# Side-chain changes in a minibinder for archaeal ribosomal protein uL23

The starting design was a 94-residue minibinder modelled against uL23, a protein of the large ribosomal subunit in Archaea. Nothing was tested at the bench, and all structures and effects on binding are computed predictions.

Target: MALIKYPITTEKAIGMIELQNKIVFVVDKSATKPGVKEEVEKTFGVKVAQVNILITPKGQKRAYVKLAKGFSADEVAAKMGVA

Starting design: DEAEYILEIIRRLVRRVKRYLRNDGNLRRVRFYLNFAYYFVRALLNGPGFPADASDFSGSNYRAELEEARPRLEYLRRRWRRLRRRKDDDDDDD

Folding the sequences together gives this model.
Amino acid sequence: MALIKYPITTEKAIGMIELQNKIVFVVDKSATKPGVKEEVEKTFGVKVAQVNILITPKGQKRAYVKLAKGFSADEVAAKMGVA
Amino acid sequence: DEAEYILEIIRRLVRRVKRYLRNDGNLRRVRFYLNFAYYFVRALLNGPGFPADASDFSGSNYRAELEEARPRLEYLRRRWRRLRRRKDDDDDDD
């Protein structure tokens, strides 16, 4: 998990997991859309439909990762917890 | 420093879980908070790859607090499971 640093855990971000099948990560400044997609798919055993990257005003790079149909952002969050 | 920042995230997640378990009843959200709290604790304790590499930490009792956080999270997860069962049907767990 070299590009992905940690998930955003706000109520809004949790809402995206539940309602939009998206999970938001803080990522390394070198992260690219294909790089994040590959790392998420490899690490969590899922397929990613889309990655959008945003840089916040403070310079933090975030990746909004929407999973493909048949895969759940809820499942990715559970795998991060290893519960 | 970044380790302290992430430790504060863990503390906030644990507080939010406790609040939801006592008062709110939004037990669906508790699962997410627990999973993320476990992730951050694991990342800080076991080292590699994310910004919270444990080898980069200095100062106080970070490691002791992190090692105590894991059994605390396990206790909270067990309590959460009991509350979900009670809400769904019987209260044998009272």

The binder's second helix made most of the contacts. Its Phe32, Tyr33, Phe36, Tyr39 and Phe40 covered a largely nonpolar target surface that included Tyr6, Pro7, Ile14, Ile17, Ala77 and Met80. Its Arg28, Arg29 and Arg31 formed salt bridges to a neighbouring acidic group of target residues: Glu11, Glu18 and Asp74.

Each variant was built on the running best and compared with it. Residues below are the binder's unless assigned to the target.

## Variant 1: Ile6 to Phe and Tyr38 to Phe

Ile6, in the first helix, had no stable contact with the target, and Tyr38, in the second, only grazed target Gly81. Predicted binding was stronger with the two changes, and this variant became the running best.

Phe6 packed against target Tyr6, while Phe38 still only grazed the glycine. Tyr20 lost a hydrogen bond to target Glu11. The new aromatic pairing is a plausible source of the gain, although neither change was tried alone.

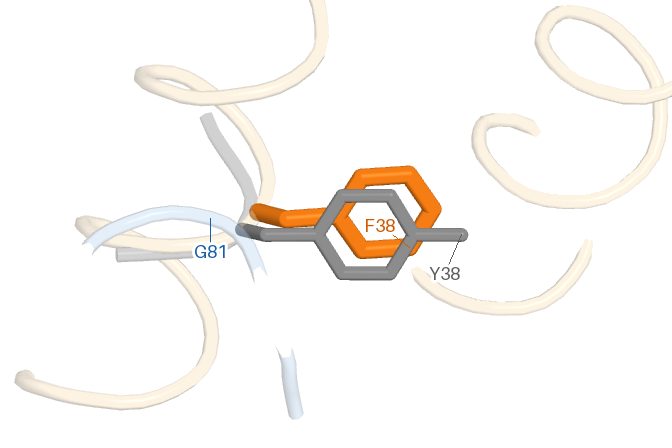
Tyr38 to Phe beside target Gly81, with the old side chain in gray, the new one in orange and the target in blue. Throughout, dashed lines are the polar contacts of just the one model drawn; a bond that most other predictions lack is treated as absent in the text.

## Variant 2: Tyr5 to Phe and Arg42 to Ala

Tyr5, in the first helix, lightly touched target Tyr6, and Arg42, in the second, brushed target Val82. The pair was predicted to weaken binding and was dropped.

Phe5 packed on target Tyr6, but the loop residues Phe50 and Pro51 left that ring, and Ala42 had no lasting contact. The added packing may not have repaid these losses.

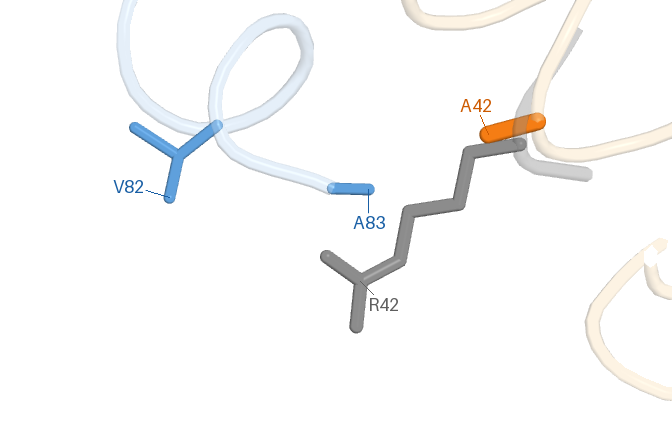
Arg42 to Ala, with target Val82 and Ala83.

## Variant 3: Phe32 to Pro and Tyr39 to Trp

Phe32 lay against target Ile14, Ile17, Glu18 and Asp74. Tyr39 packed on target Tyr6, Pro7 and Met80 and hydrogen-bonded to the backbone of target Lys5. The predicted effect was strongly negative, and the variant was discarded.

No reliable binding arrangement emerged. Proline is the likelier cause, since it removes a broad contact surface and lacks the amide hydrogen that a helix needs.

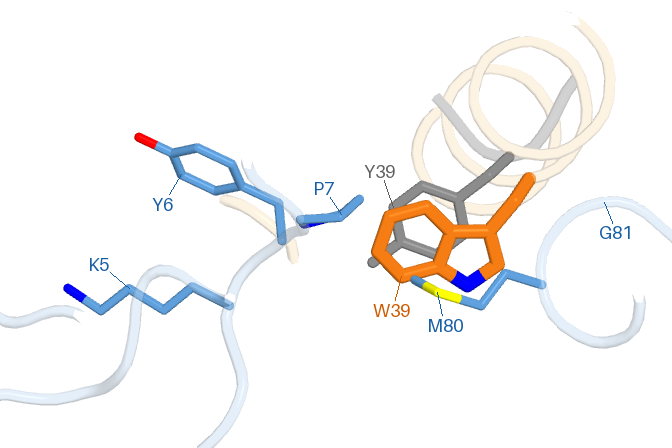
Tyr39 to Trp, overlaid on the earlier pose, with target Lys5, Tyr6, Pro7, Met80 and Gly81.

## Variant 4: Asn35 to Ala and Phe38 to Tyr

Asn35 packed on target Ala77, and Phe38, a helical turn away, skimmed target Gly81. Predicted binding was far weaker, so neither change was kept.

The complex could not be modelled with confidence. Tyrosine at 38 had been accommodated in the starting design, which casts more suspicion on shortening Asn35.

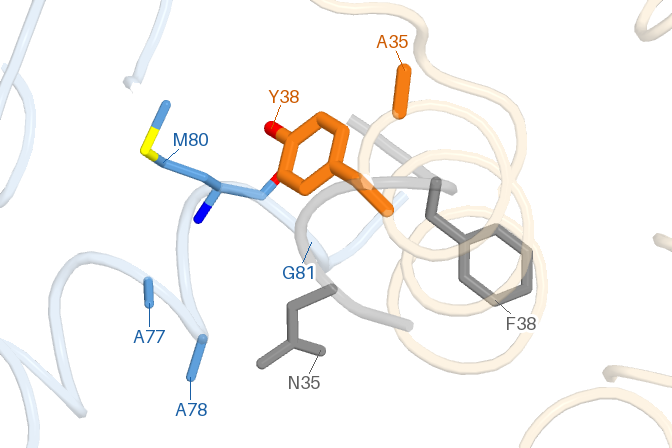
Asn35 to Ala and Phe38 to Tyr, overlaid on the earlier pose, with target Ala77, Ala78, Met80 and Gly81.

## Variant 5: Arg19 to Ile and Phe36 to Tyr

Arg19, in the first helix, formed a salt bridge with target Glu11. Phe36 sat among target Pro7, Thr9, Ile14, Ile17 and Ala77. The changes were predicted to be highly deleterious and were rejected.

The binder's placement became uncertain. Isoleucine cannot form a salt bridge, and a tyrosine hydroxyl may be costly to bury in such nonpolar surroundings. Either could have contributed.

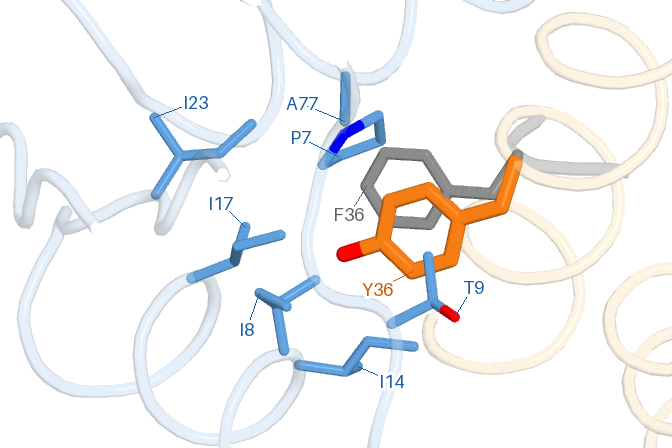
Phe36 to Tyr, overlaid on the earlier pose, with target Pro7, Ile8, Thr9, Ile14, Ile17, Ile23 and Ala77.

## Variant 6: Phe6 to Tyr and Arg19 to Phe

Phe6 rested on target Tyr6, and Arg19 paired with target Glu11. Replacing them was predicted to weaken binding, and the running best stood.

The new tyrosine kept the ring contact and Tyr5 joined it, while Phe50 and Pro51 withdrew. Phe19 found no steady partner. Both nonpolar replacements at 19 had now accompanied a decline, suggesting that its charge was useful.

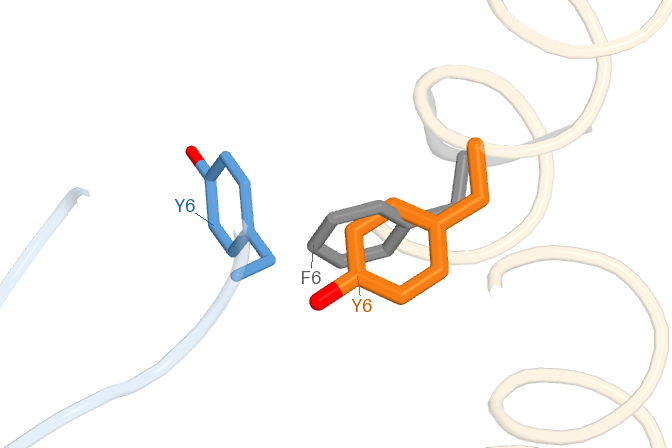
Phe6 to Tyr beside target Tyr6.

## Variant 7: Ile9 to Val and Asn35 to Ala

Ile9, in the first helix, made marginal contact with target Thr9, while Asn35 met target Ala77. A large negative effect was predicted, and the pair was set aside.

No dependable pose was found. Ala35 was shared with variant 4, so asparagine may fill space against the target helix that alanine cannot, though this change was never isolated.

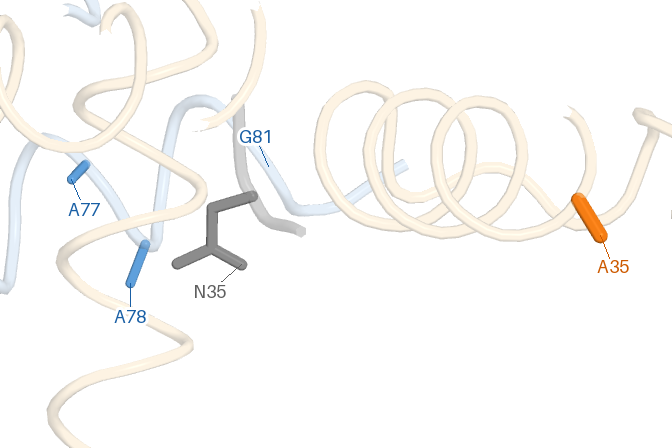
Asn35 to Ala, overlaid on the earlier pose, with target Ala77, Ala78 and Gly81.

## Variant 8: Arg28 to Met and Arg77 to Tyr

Arg28 only brushed target Glu18 in the running best, and Arg77, in the fourth helix, had no regular target contact. The changes were predicted to be deleterious and were not retained.

Met28 kept the faint contact and Tyr77 gained none, while Phe50 and Pro51 again left target Tyr6. The contacts at the changed positions do not explain the decline.

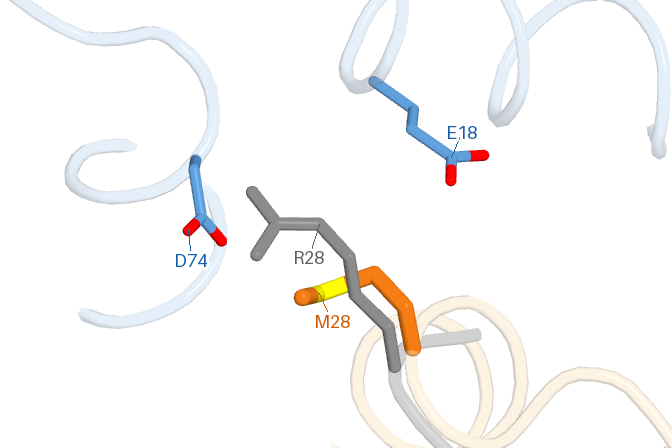
Arg28 to Met, with target Glu18 and Asp74.

## Variant 9: Phe36 to Met and Phe40 to Gly

Phe36 occupied the middle of the nonpolar patch, and Phe40 covered target Tyr6, Pro7 and Thr9. Predicted binding was much weaker, and both phenylalanines stayed.

The model gave no trustworthy complex. Exchanging one rigid ring for a flexible chain and deleting the other probably stripped away much of the packing. Glycine also tends to destabilize helices.

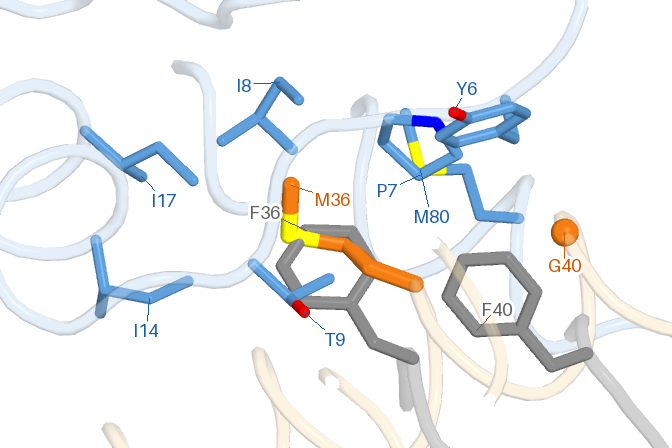
Phe36 to Met and Phe40 to Gly, with target Tyr6, Pro7, Ile8, Thr9, Ile14, Ile17 and Met80.

## Variant 10: Tyr33 to Trp and Phe50 to Tyr

Tyr33 packed on target Ile14, and Phe50 reached from its loop to target Tyr6. The pair was predicted to weaken binding greatly and was abandoned.

There was no confident placement from which to read contacts. Tryptophan may have been too bulky at 33, but the added hydroxyl at 50 cannot be excluded as a cause.

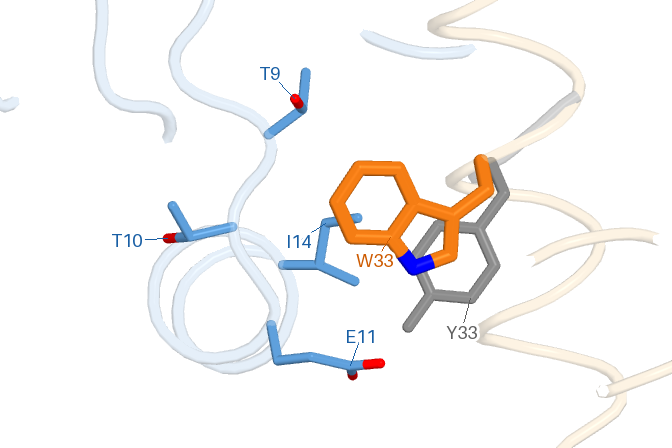
Tyr33 to Trp, overlaid on the earlier pose, with target Thr9, Thr10, Glu11 and Ile14.

## Variant 11: Ile9 to Glu and Tyr39 to Trp

Ile9 scarcely reached target Thr9. Tyr39 hydrogen-bonded to the backbone of target Lys5 and packed on target Tyr6, Pro7 and Met80. These changes were predicted to strengthen binding, and both entered the running best.

Glu9 and Arg12 now hydrogen-bonded to target Thr9, and Arg42 to the backbone of target Ala83. Trp39 kept the packing without the hydrogen bond, and Tyr5 replaced Phe50 and Pro51 on target Tyr6. Polar partners for the threonine and a broader ring at 39 may both have helped. The tolerance of Trp39 here also points to Pro32 as the problem in variant 3.

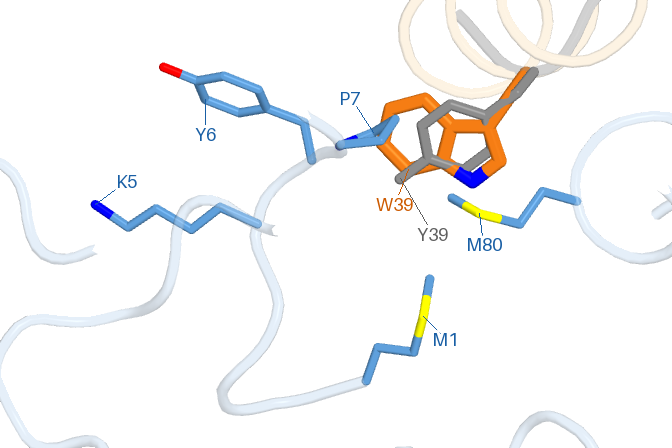
Tyr39 to Trp, with target Met1, Lys5, Tyr6, Pro7 and Met80.

## Variant 12: Asp1 to Ser and Tyr20 to Leu

Asp1, at the chain's start, had no stable target contact. Tyr20, in the first helix, was again hydrogen-bonded to target Glu11. The predicted effect was positive, making this the new running best.

Neither new residue held a contact with the target. Arg28 took over from Arg31 in bridging to target Asp74, Arg29 packed on target Glu18, and Arg12 lost its bond to target Thr9. The benefit was probably indirect, and the contacts do not establish its source.

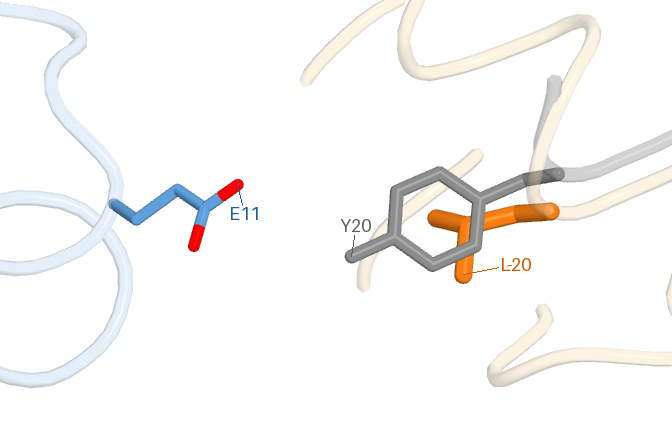
Tyr20 to Leu, with target Glu11.

## Variant 13: Glu2 to Trp and Phe40 to His

Glu2 grazed target Tyr6 from the first helix, while Phe40 packed on target Tyr6, Pro7 and Thr9. Predicted binding was weaker, and the variant was dropped.

Trp2 made no steady contact, and His40 retained only target Pro7. At target Thr9, Arg12 replaced Arg16 as a hydrogen-bond partner, and Arg28 switched from target Asp74 to Glu18. The smaller, more polar histidine probably covered the patch less well.

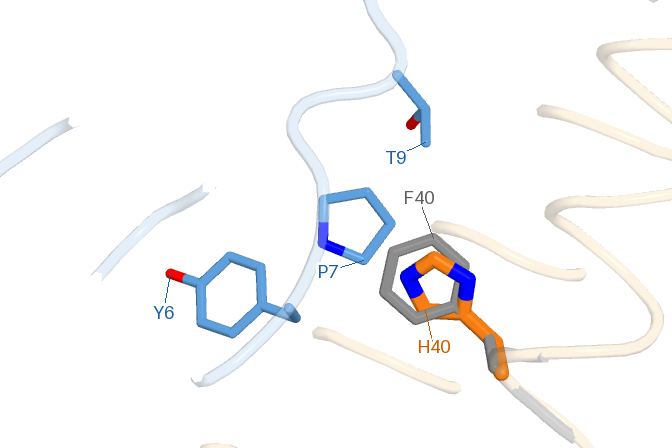
Phe40 to His, with target Tyr6, Pro7 and Thr9.

## Variant 14: Arg16 to Lys and Phe36 to Val

Arg16, in the first helix, packed and formed a salt bridge with target Glu11 and hydrogen-bonded to the backbone of target Thr9. Phe36 by now touched target Pro7, Thr9, Ile14, Ile17, Ile23, Ala77 and Met80. The changes were predicted to be severely deleterious and were discarded.

Lys16 kept only the salt bridge, and Val36 only target Pro7 and Thr9. Trp39 lost target Tyr6 and Pro7, and Phe32 lost target Asp74, although Asn35 gained a bond to the backbone of target Ala77. Valine probably left the central pocket underfilled, loosening its neighbours.

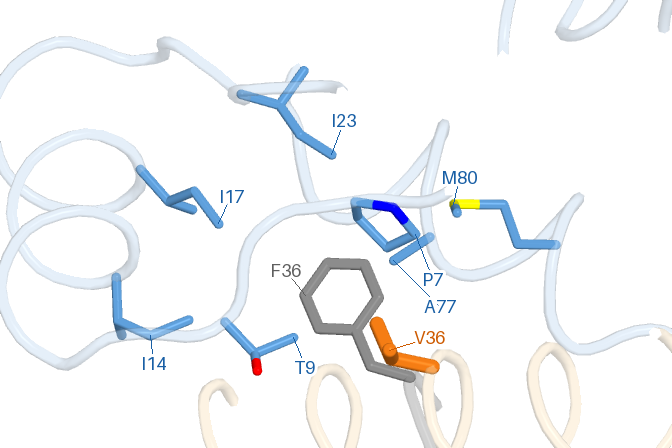
Phe36 to Val, with target Pro7, Thr9, Ile14, Ile17, Ile23, Ala77 and Met80.

## Variant 15: Arg28 to Pro and Phe38 to Tyr

Arg28 packed on target Glu18 and bridged to target Asp74, and Phe38 now rested on target Gly81. The pair was predicted to be neutral, leaving the running best unchanged.

Pro28 lost its contacts and Arg29 its packing on target Glu18, but Arg31 resumed the bridge to target Asp74 and Tyr33 bonded to target Glu11. Tyr38 packed as phenylalanine had. Neighbours seemingly compensated, and proline is generally easier to accommodate near the start of a helix, as here.

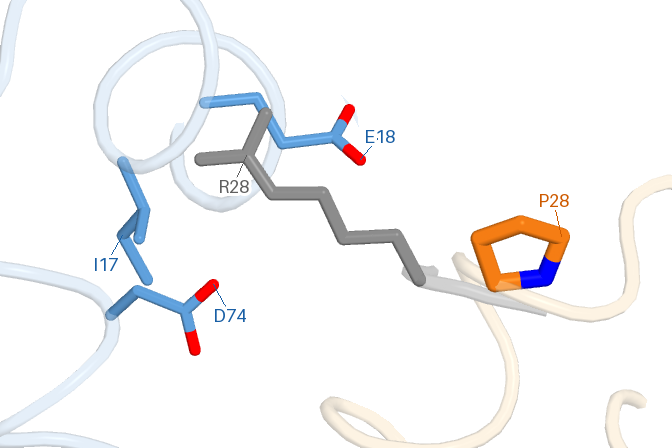
Arg28 to Pro, with target Ile17, Glu18 and Asp74.

## Variant 16: Phe6 to Trp and Phe38 to Trp

Phe6 lay against target Tyr6, and Phe38 against target Gly81. Enlarging both rings had a negative predicted effect, so the phenylalanines remained.

Trp6 kept its contact, but Trp38 only skimmed the glycine. Arg42 gained a hydrogen bond to the backbone of target Val82. The larger rings reached no new partners and may have fitted these peripheral sites less well.

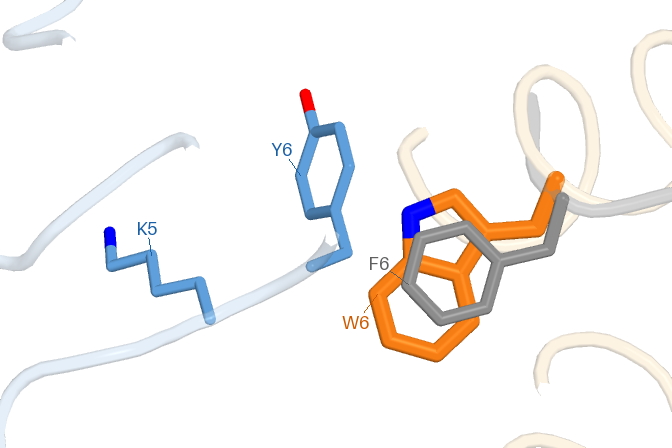
Phe6 to Trp, with target Lys5 and Tyr6.

## Variant 17: Leu13 to Phe and Tyr33 to His

Leu13, in the first helix, lightly touched target Thr9, and Tyr33 packed on target Ile14. Predicted binding was far weaker, and the changes were rejected.

Phe13 packed on target Thr9, while His33 exchanged the isoleucine contact for a hydrogen bond to target Glu11. Arg29 and Arg31 gained polar contacts, but Arg16 lost the backbone of target Thr9, Arg29 its packing on target Glu18, and Phe36 its reach to target Ile23. Crowding by Phe13 or lost nonpolar cover at 33 could be responsible.

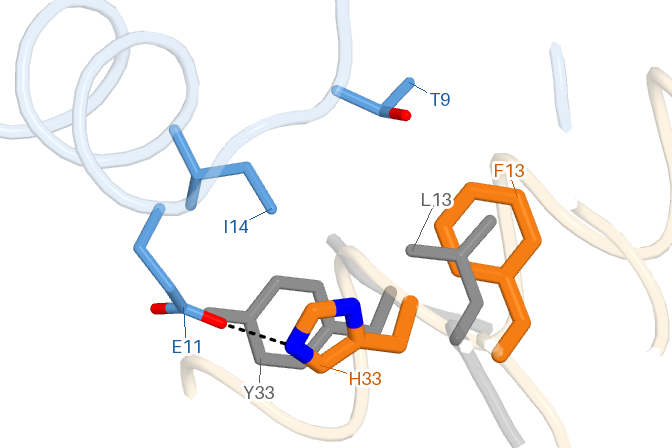
Tyr33 to His and Leu13 to Phe, with target Thr9, Glu11 and Ile14.

## The overall best design

Variant 12 was the overall best, with a confidently modelled interface and much stronger predicted binding than the start. It carried Ser1, Phe6, Glu9, Leu20, Phe38 and Trp39.

Final design: SEAEYFLEEIRRLVRRVKRLLRNDGNLRRVRFYLNFAFWFVRALLNGPGFPADASDFSGSNYRAELEEARPRLEYLRRRWRRLRRRKDDDDDDD

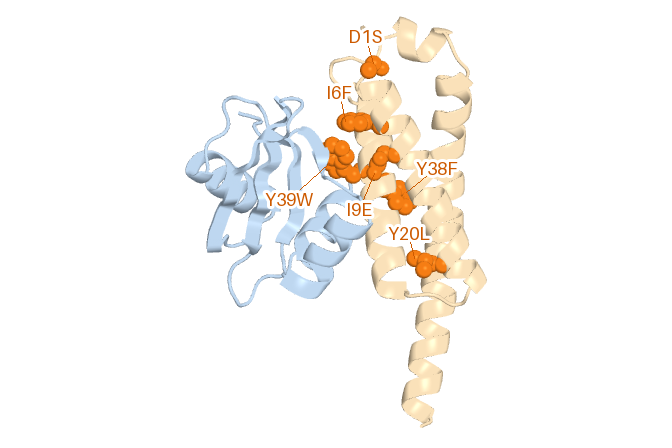
The final complex, with the target in pale blue, the binder in pale orange and side chains that differ from the start as orange spheres.

## What the target wants from a binder

Because changes came in pairs, single-position preferences are inferences. The predictions favored an aromatic helical face: Phe36 in the pocket around target Ile14, Ile17 and Ile23, Phe32 and Tyr33 against target Ile14, and Trp39 and Phe40 over target Tyr6 and Pro7. They also favored Asn35 beside target Ala77, and phenylalanines at 6 and 38 against target Tyr6 and Gly81.

Around this core, the preferred design placed polar side chains: Glu9 and Arg16 at target Thr9, and arginines facing target Glu11, Glu18 and Asp74. Arg28 and Arg31 appeared able to substitute for each other.

The predictions argued against smaller or more polar residues at 36 and 40, proline at 32, alanine at 35, tryptophan or histidine at 33, nonpolar residues at 19, and tryptophans at 6 and 38 together. Extra hydrogen bonds did not rescue variants that lost core packing.